Engineer: The target is a STAS domain-containing protein from Nocardioides: MHEPSPLPTLLKISLVPDAPYLFLDLGGELDLSGVGEVPMHAYADRRDITTVLVDLGELTFCDATGLRTLLSFQHAQEELGRTVSVVRASPVVWRLMRICGLTERLEFTPQLDTAV

The starting minibinder is: SAELRFLIATIKAIIELYIMDGIDIKKSIENLMEEFTYEEIKGGAEYLIEQYKRENPPGAEELIETLRLFIEILDELNQ

The predicted pose of the binder on its target:
Amino acid sequence: MHEPSPLPTLLKISLVPDAPYLFLDLGGELDLSGVGEVPMHAYADRRDITTVLVDLGELTFCDATGLRTLLSFQHAQEELGRTVSVVRASPVVWRLMRICGLTERLEFTPQLDTAV
Amino acid sequence: SAELRFLIATIKAIIELYIMDGIDIKKSIENLMEEFTYEEIKGGAEYLIEQYKRENPPGAEELIETLRLFIEILDELNQ
């Protein structure tokens, strides 16, 4: 009775509008199993949203499929006229993005002077 | 180990992004060498070649070819 069935997806998503911002928080694992859960055109009808802030600080794993999903999400939101910035990444995800040369493409802007 | 899992996943990501999105594979290998030894990286790439041979997924030939290119570049950068 101690081993529950594996979950079908290991990705946790929080998507919260607070104009002019849209906050996307991802946790767990971003890979093929979770790709379909990332809403590419989230809140597309909200013209008061201008900036999407992506928090990857709770991601424990990400692969090539996950990175391509983030790039596709960025592209879709930019088509809506929004800017997209990654404001936080877990050490493992940051290492992956940096090694693959993606930190500039995702306009990564870490909060170095912010308390919290 | 978590570090071995990260290394394997990262090598996979480099070759897949190179194939699909044309990232700078040499720069990615240079970045990886800042964190892992030549022996670790080469061992990880060789492990992946053997896994793709065994599993033979769709596109395995291209993945294996790209891993061989990865190793050639890695060997070049090492000496």

Analyst: All structures and binding effects here are predicted from computer models, not measured.

Engineer: In the binder, do glutamine in place of Arg5 and leucine in place of Glu35 hurt binding?

Analyst: No, predicted binding is essentially unchanged. Position 5, in helix 1, loses its salt bridge to the target's Glu29. Position 35, in helix 2, trades salt bridges with the target's Arg95 and Arg98 for packing against Ile99, which binder Ile14 now also meets. Hydrophobic contact may offset the lost charge pairs. The starting design remains the reference.

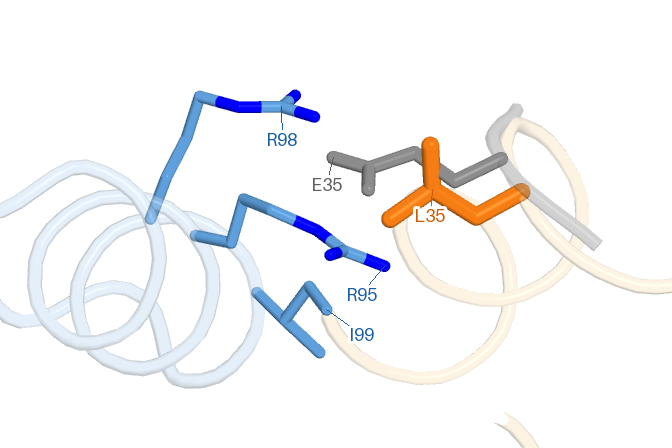
Leucine in place of Glu35 near target Arg95, Arg98 and Ile99, with the old side chain gray, the new one orange and target residues blue. Only one of the repeated predictions is pictured each time, with dashes for its possible hydrogen bonds; the text follows the consensus of the predictions, so the two can differ.

Engineer: How does a mutant with valine in place of both Met20 and Ile23, and aspartate in place of Glu35, rank?

Analyst: Level with the reference in the predictions, so it is set aside. Val20 in helix 1 still rests against the target's Arg68, and loop position 23 remains peripheral. Asp35, though shorter, keeps both salt bridges.

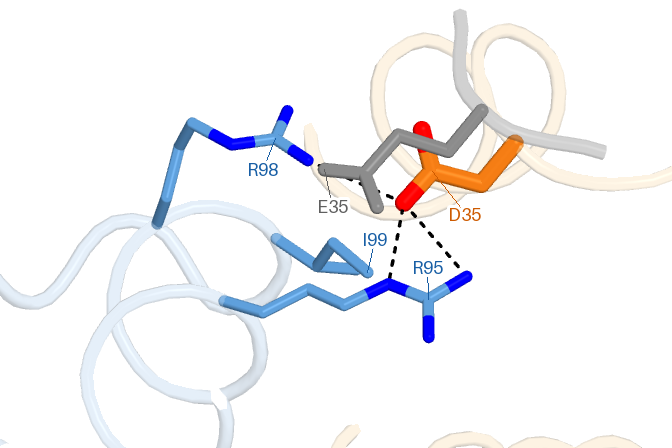
Aspartate in place of Glu35, with target Arg95, Arg98 and Ile99.

Engineer: Do leucine in place of Thr10 and methionine in place of Ile14 weaken binding?

Analyst: Yes, the models say they do. These helix 1 positions keep their target neighbors, Leu96 and Ile99 for Leu10, and a light touch on Ile99 and Cys100 for Met14. But binder Phe6 loses the target's Val92 and Ile99, and binder Asp21 loses its salt bridge to Arg68. The new side chains may shift how the helix sits.

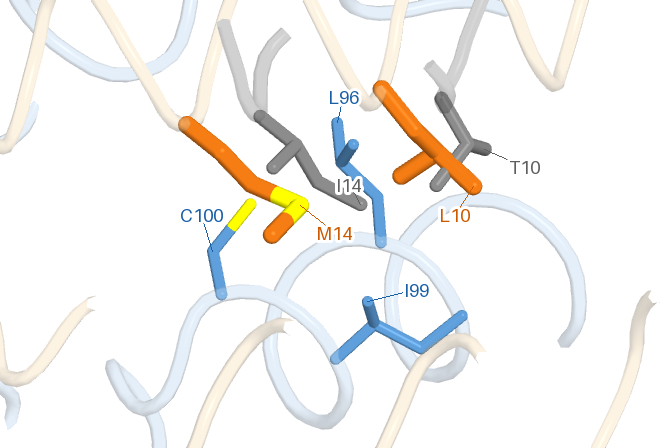
Leucine in place of Thr10 and methionine in place of Ile14, with target Leu96, Ile99 and Cys100.

Engineer: Are serine in place of Glu3, asparagine in place of Phe6 and leucine in place of Asp21 likely to strengthen binding?

Analyst: No, they are predicted to weaken it. Phe6 covers the target's Val92, Arg95, Leu96 and Ile99, a largely hydrophobic patch that small, polar asparagine hardly reaches. Salt bridges to target Arg95 and Arg68 also go, with Leu21 leaning on Arg105 instead. Any of these helix 1 changes could contribute.

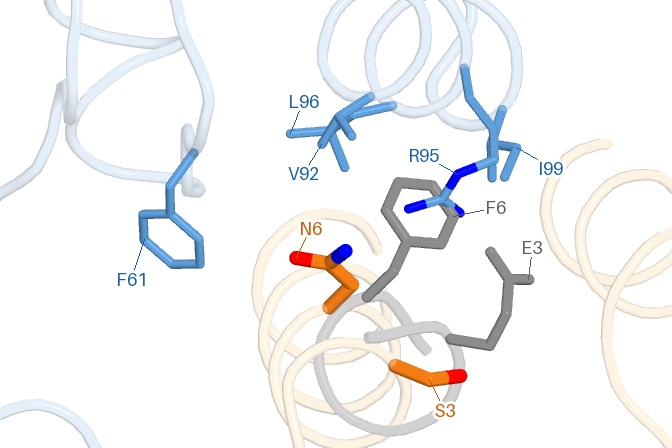
Asparagine in place of Phe6 and serine in place of Glu3, with target Phe61, Val92, Arg95, Leu96 and Ile99.

Engineer: Is the binder worse with valine in place of Thr10, tryptophan in place of Ser28 and glutamate in place of Asn31?

Analyst: Yes, far worse in the predictions, with no reliable bound arrangement. In the reference, Thr10 packs against the target's Leu96 and Ile99, while Ser28 and Asn31 in helix 2 hydrogen-bond to the backbone around Ile99. Tryptophan may be too bulky there, and glutamate cannot donate a hydrogen bond, but neither effect is isolated.

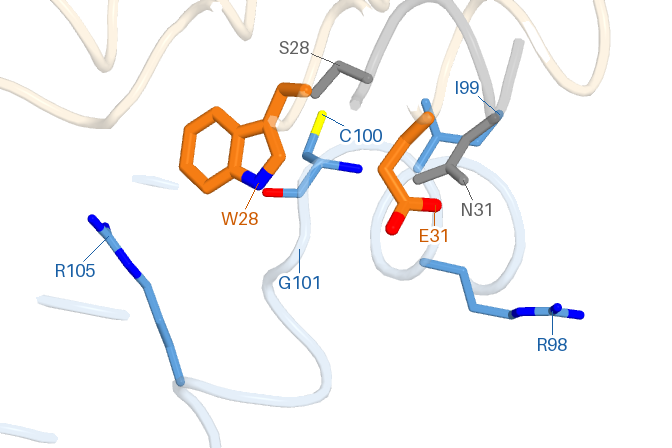
Tryptophan in place of Ser28 and glutamate in place of Asn31, with target Arg98, Ile99, Cys100, Gly101 and Arg105.

Engineer: What is the net effect of histidine in place of Met20 and glycine in place of Ser28?

Analyst: A predicted gain in binding, making this the reference. His20 lies against the target's Arg68, as methionine did, and Gly28 gives up the hydrogen bond to Ile99. Binder Leu17 loses Arg68, but Asp21 gains the target's Leu71, and Ile23 gains Leu102 and Arg105. The ring or the smaller residue may let this end settle better.

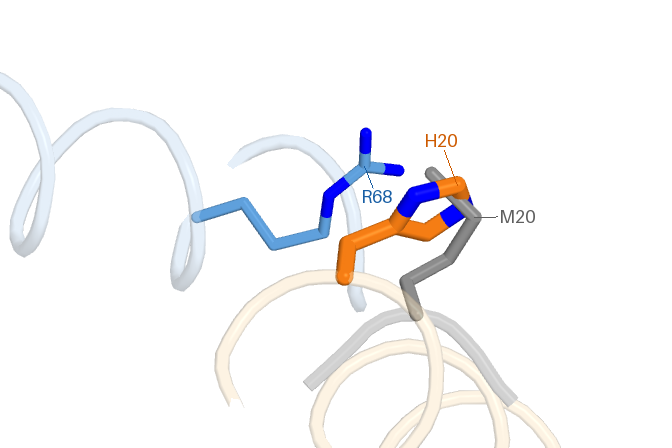
Histidine in place of Met20, with target Arg68.

Engineer: Do alanine in place of Arg5 and valine in place of Glu16 hurt binding?

Analyst: No, they are predicted to help, and both are carried forward. Position 5 has no stable target contact before or after. Val16, in helix 1, keeps the target's Ala64 and replaces a salt bridge to Arg68 with packing. Arginine's nonpolar stem may suit a compact hydrophobic partner, though Ala5 could also contribute by favoring the helix.

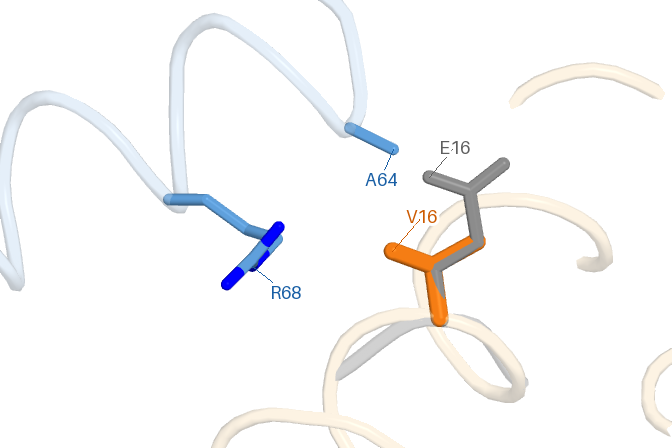
Valine in place of Glu16, with target Ala64 and Arg68.

Engineer: Where do glutamate in place of Asp21 and lysine in place of Glu35 put the design?

Analyst: Far below the reference in predicted binding. Glu21 switches its salt bridge from the target's Arg68 to Arg105. Lys35 loses both of its predecessor's bridges and brings positive charge toward target Arg95 and Arg98. Repulsion is a plausible cause, since uncharged leucine was tolerated there.

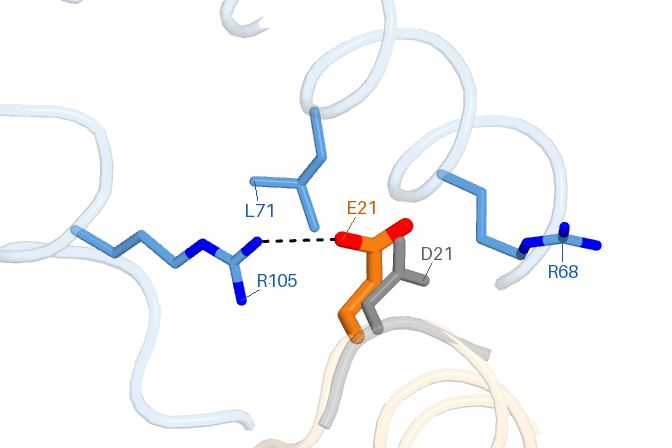
Glutamate in place of Asp21, with target Arg68, Leu71 and Arg105.

Engineer: Do serine in place of Glu3 and glutamate in place of Lys27 weaken binding?

Analyst: Yes, they do in the models. Ser3 loses the salt bridge to the target's Arg95, while Glu27 in helix 2 only grazes Ile99 and Gly101. Binder Ile23 also moves from target Leu102 and Arg105 to Cys100. Both mutants carrying Ser3 fare worse, which suggests the acid matters without isolating it.

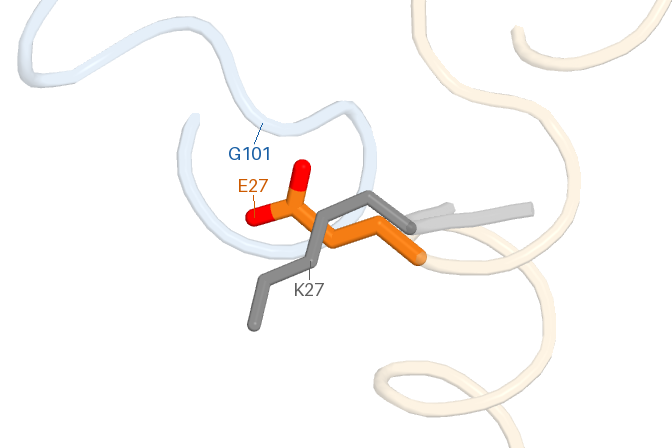
Glutamate in place of Lys27, with target Gly101.

Engineer: Are asparagine in place of Ala9, serine in place of Ala13 and leucine in place of Ile25 likely to strengthen binding?

Analyst: Yes, the predictions favor them, and this becomes the reference. Ala9 had no lasting contact, whereas Asn9 packs against the target's Phe61 and Asp63 and hydrogen-bonds to the Cys62 backbone. Ser13 adds a hydrogen bond to the target's Ala64 backbone, and binder Asp21 gains a backbone hydrogen bond with Arg105. Leu25, in helix 2, stays off the target. Short polar groups on helix 1 seem suited to this exposed backbone.

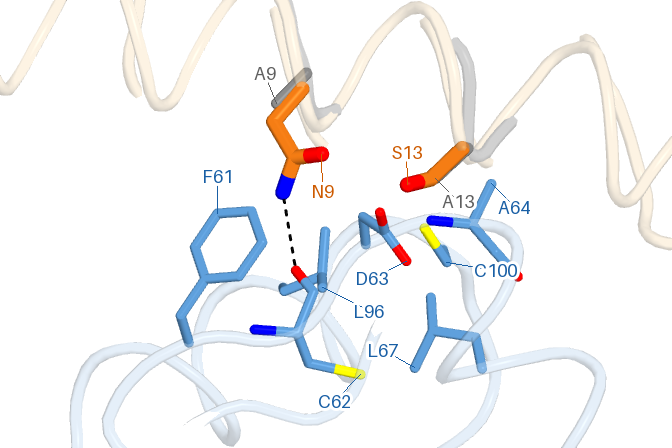
Serine in place of Ala13 and asparagine in place of Ala9, with target Phe61, Cys62, Asp63, Ala64, Leu67, Leu96 and Cys100.

Engineer: Is the binder worse with glutamine in place of His20 and lysine in place of Leu32?

Analyst: Yes, it is predicted to bind far worse, and no dependable complex emerges. His20 lay against the target's Arg68, and Leu32 in helix 2 against Ile99. Putting a charge on that hydrophobic contact looks costly, although losing the histidine may matter too.

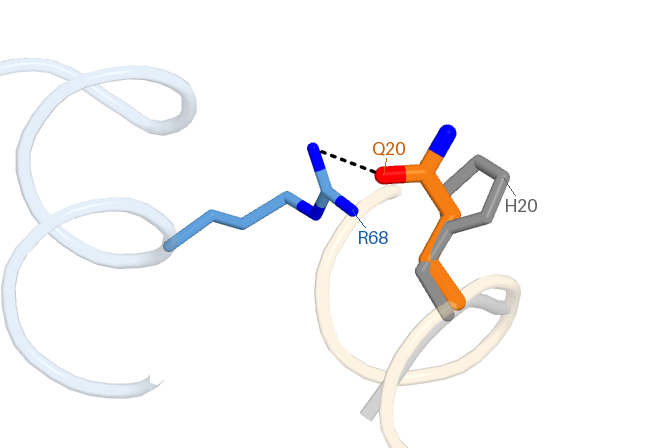
Glutamine in place of His20, with target Arg68.

Engineer: What is the net effect of asparagine in place of Asp21 and leucine in place of Glu34?

Analyst: None is predicted, so the reference stays. Asn21 hydrogen-bonds to the target's Arg68 instead of forming a salt bridge, and retains Leu71 and Arg105. Leu34, in helix 2, loses the bridge to target Arg98. Neither charge appears essential.

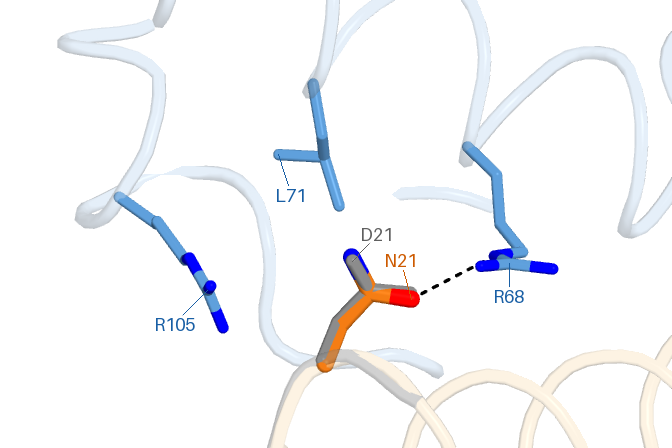
Asparagine in place of Asp21, with target Arg68, Leu71 and Arg105.

Engineer: Do alanine in place of Ser13 and tryptophan in place of Tyr47 hurt binding?

Analyst: No, computed binding barely moves, and neither is kept. Ala13 still meets the target's Ala64 without the hydrogen bond, and position 47 in helix 3 stays off the interface. That hints that the earlier gain owed more to Asn9, or possibly Leu25, than to Ser13.

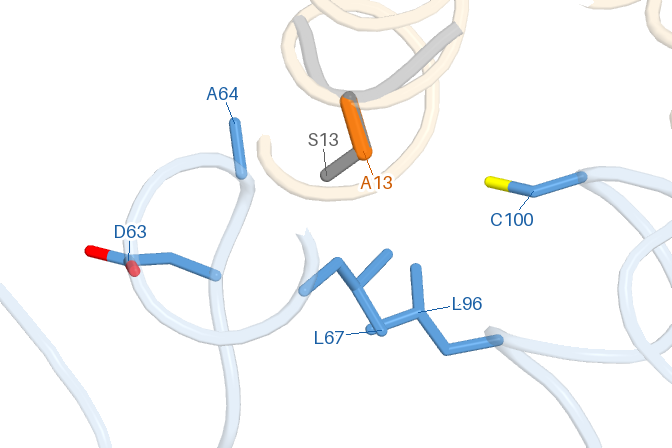
Alanine in place of Ser13, with target Asp63, Ala64, Leu67, Leu96 and Cys100.

Engineer: How does a mutant with glutamate in place of Asp21, valine in place of Ile23 and tryptophan in place of Phe36 rank?

Analyst: Level with the reference, as modelled, so nothing changes. Glu21 now bridges both Arg68 and Arg105 of the target. In the binder's loops, Val23 loosens its contact with target Cys100, and Trp36 only brushes Arg95, as phenylalanine did. Tolerance of Glu21 here points toward Lys35 as the earlier problem, though the backgrounds differ.

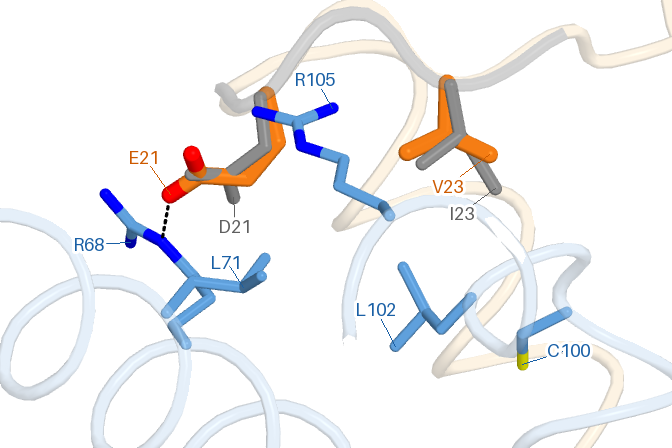
Glutamate in place of Asp21 and valine in place of Ile23, with target Arg68, Leu71, Cys100, Leu102 and Arg105.

Engineer: Do isoleucine in place of Leu32 and leucine in place of Glu34 weaken binding?

Analyst: No, predicted binding looks unaffected, and the reference stands. Ile32 touches the target's Ile99 more lightly but stays hydrophobic, unlike lysine. The salt bridge from position 34 to target Arg98 again seems dispensable.

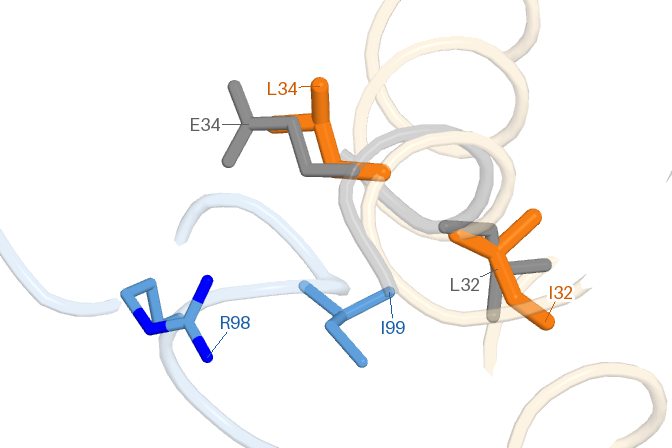
Isoleucine in place of Leu32 and leucine in place of Glu34, with target Arg98 and Ile99.

Engineer: Is isoleucine in place of both Asn31 and Glu35 likely to strengthen binding?

Analyst: No, the predictions show it weakening. Ile31 packs against the target's Arg98 and Ile99 but cannot replace asparagine's hydrogen bonds to their backbone. Ile35 forms no salt bridges, and binder Glu3 loses its bridge to target Arg95. Since leucine was tolerated at 35, position 31 is the likelier cause.

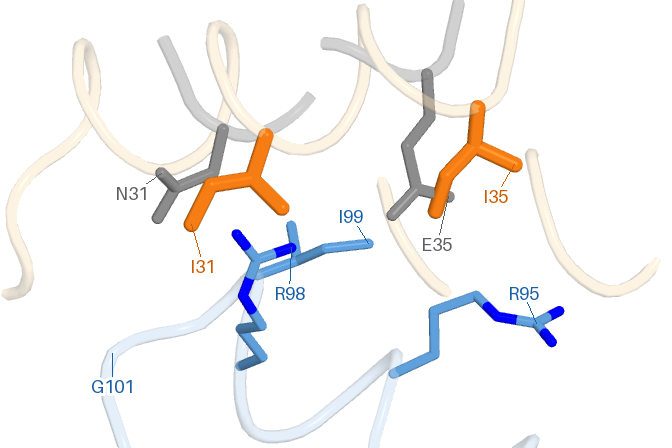
Isoleucine in place of Asn31 and Glu35, with target Arg95, Arg98, Ile99 and Gly101.

Engineer: Is the binder worse with asparagine in place of Asp21 and glutamate in place of Gln51?

Analyst: No, it is expected to bind about the same, and neither is adopted. Asn21 again swaps the salt bridge with target Arg68 for a hydrogen bond. Position 51, in helix 3, makes no stable contact either way.

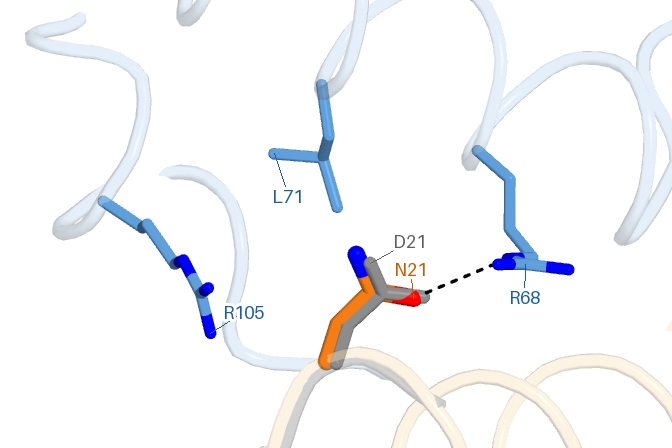
Asparagine in place of Asp21, with target Arg68, Leu71 and Arg105.

Engineer: What is the net effect of leucine in place of both Phe6 and Asn9?

Analyst: A large predicted loss. Leu6 keeps only the target's Arg95, leaving Val92, Leu96 and Ile99. Leu9 still meets target Phe61 and Asp63 but lacks the hydrogen bond to Cys62. Hydrophobicity alone seems not to replace the ring's breadth and the amide's bonding, though their shares are unresolved.

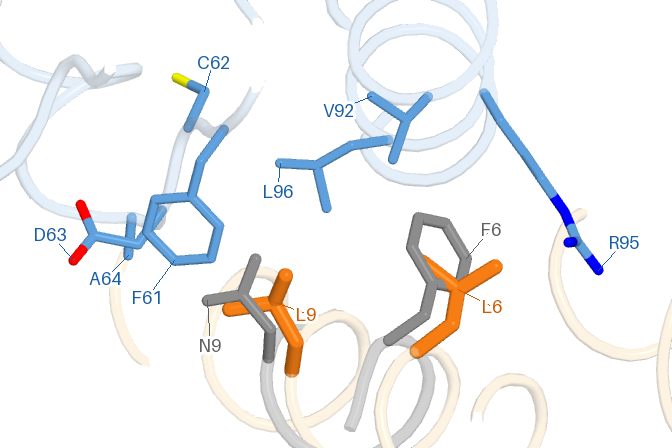
Leucine in place of Asn9 and Phe6, with target Phe61, Cys62, Asp63, Ala64, Val92, Arg95 and Leu96.

Engineer: Which design is best overall?

Analyst: The reference carrying Ala5, Asn9, Ser13, Val16, His20, Leu25 and Gly28, predicted to bind far better than the start: SAELAFLINTIKSIIVLYIHDGIDLKKGIENLMEEFTYEEIKGGAEYLIEQYKRENPPGAEELIETLRLFIEILDELNQ

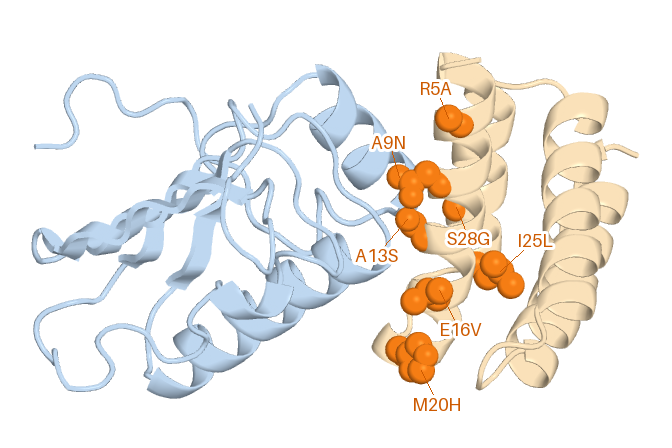
The final complex, with the target pale blue, the binder pale orange and side chains that differ from the start as orange spheres.

Engineer: What does this target want from a binder?

Analyst: The predictions favor covering its patch of Val92, Leu96 and Ile99 with an aromatic ring at binder position 6, a small residue at 10 and a hydrophobic one at 32. They favor asparagines at 9 and 31 for hydrogen bonds to the target's backbone. Around target Arg68, they favor packing from Val16, Leu17 and His20, with an acid or amide at 21. Acids at 3 and 35 suit target Arg95, although the one at 35 can be traded for packing, and the one at 34 seems optional.

Most of this evidence comes from combined mutations, but the predictions argue against lysine at 32 or 35, extra bulk at 10 or 28, and giving up Glu3, Phe6 or either asparagine.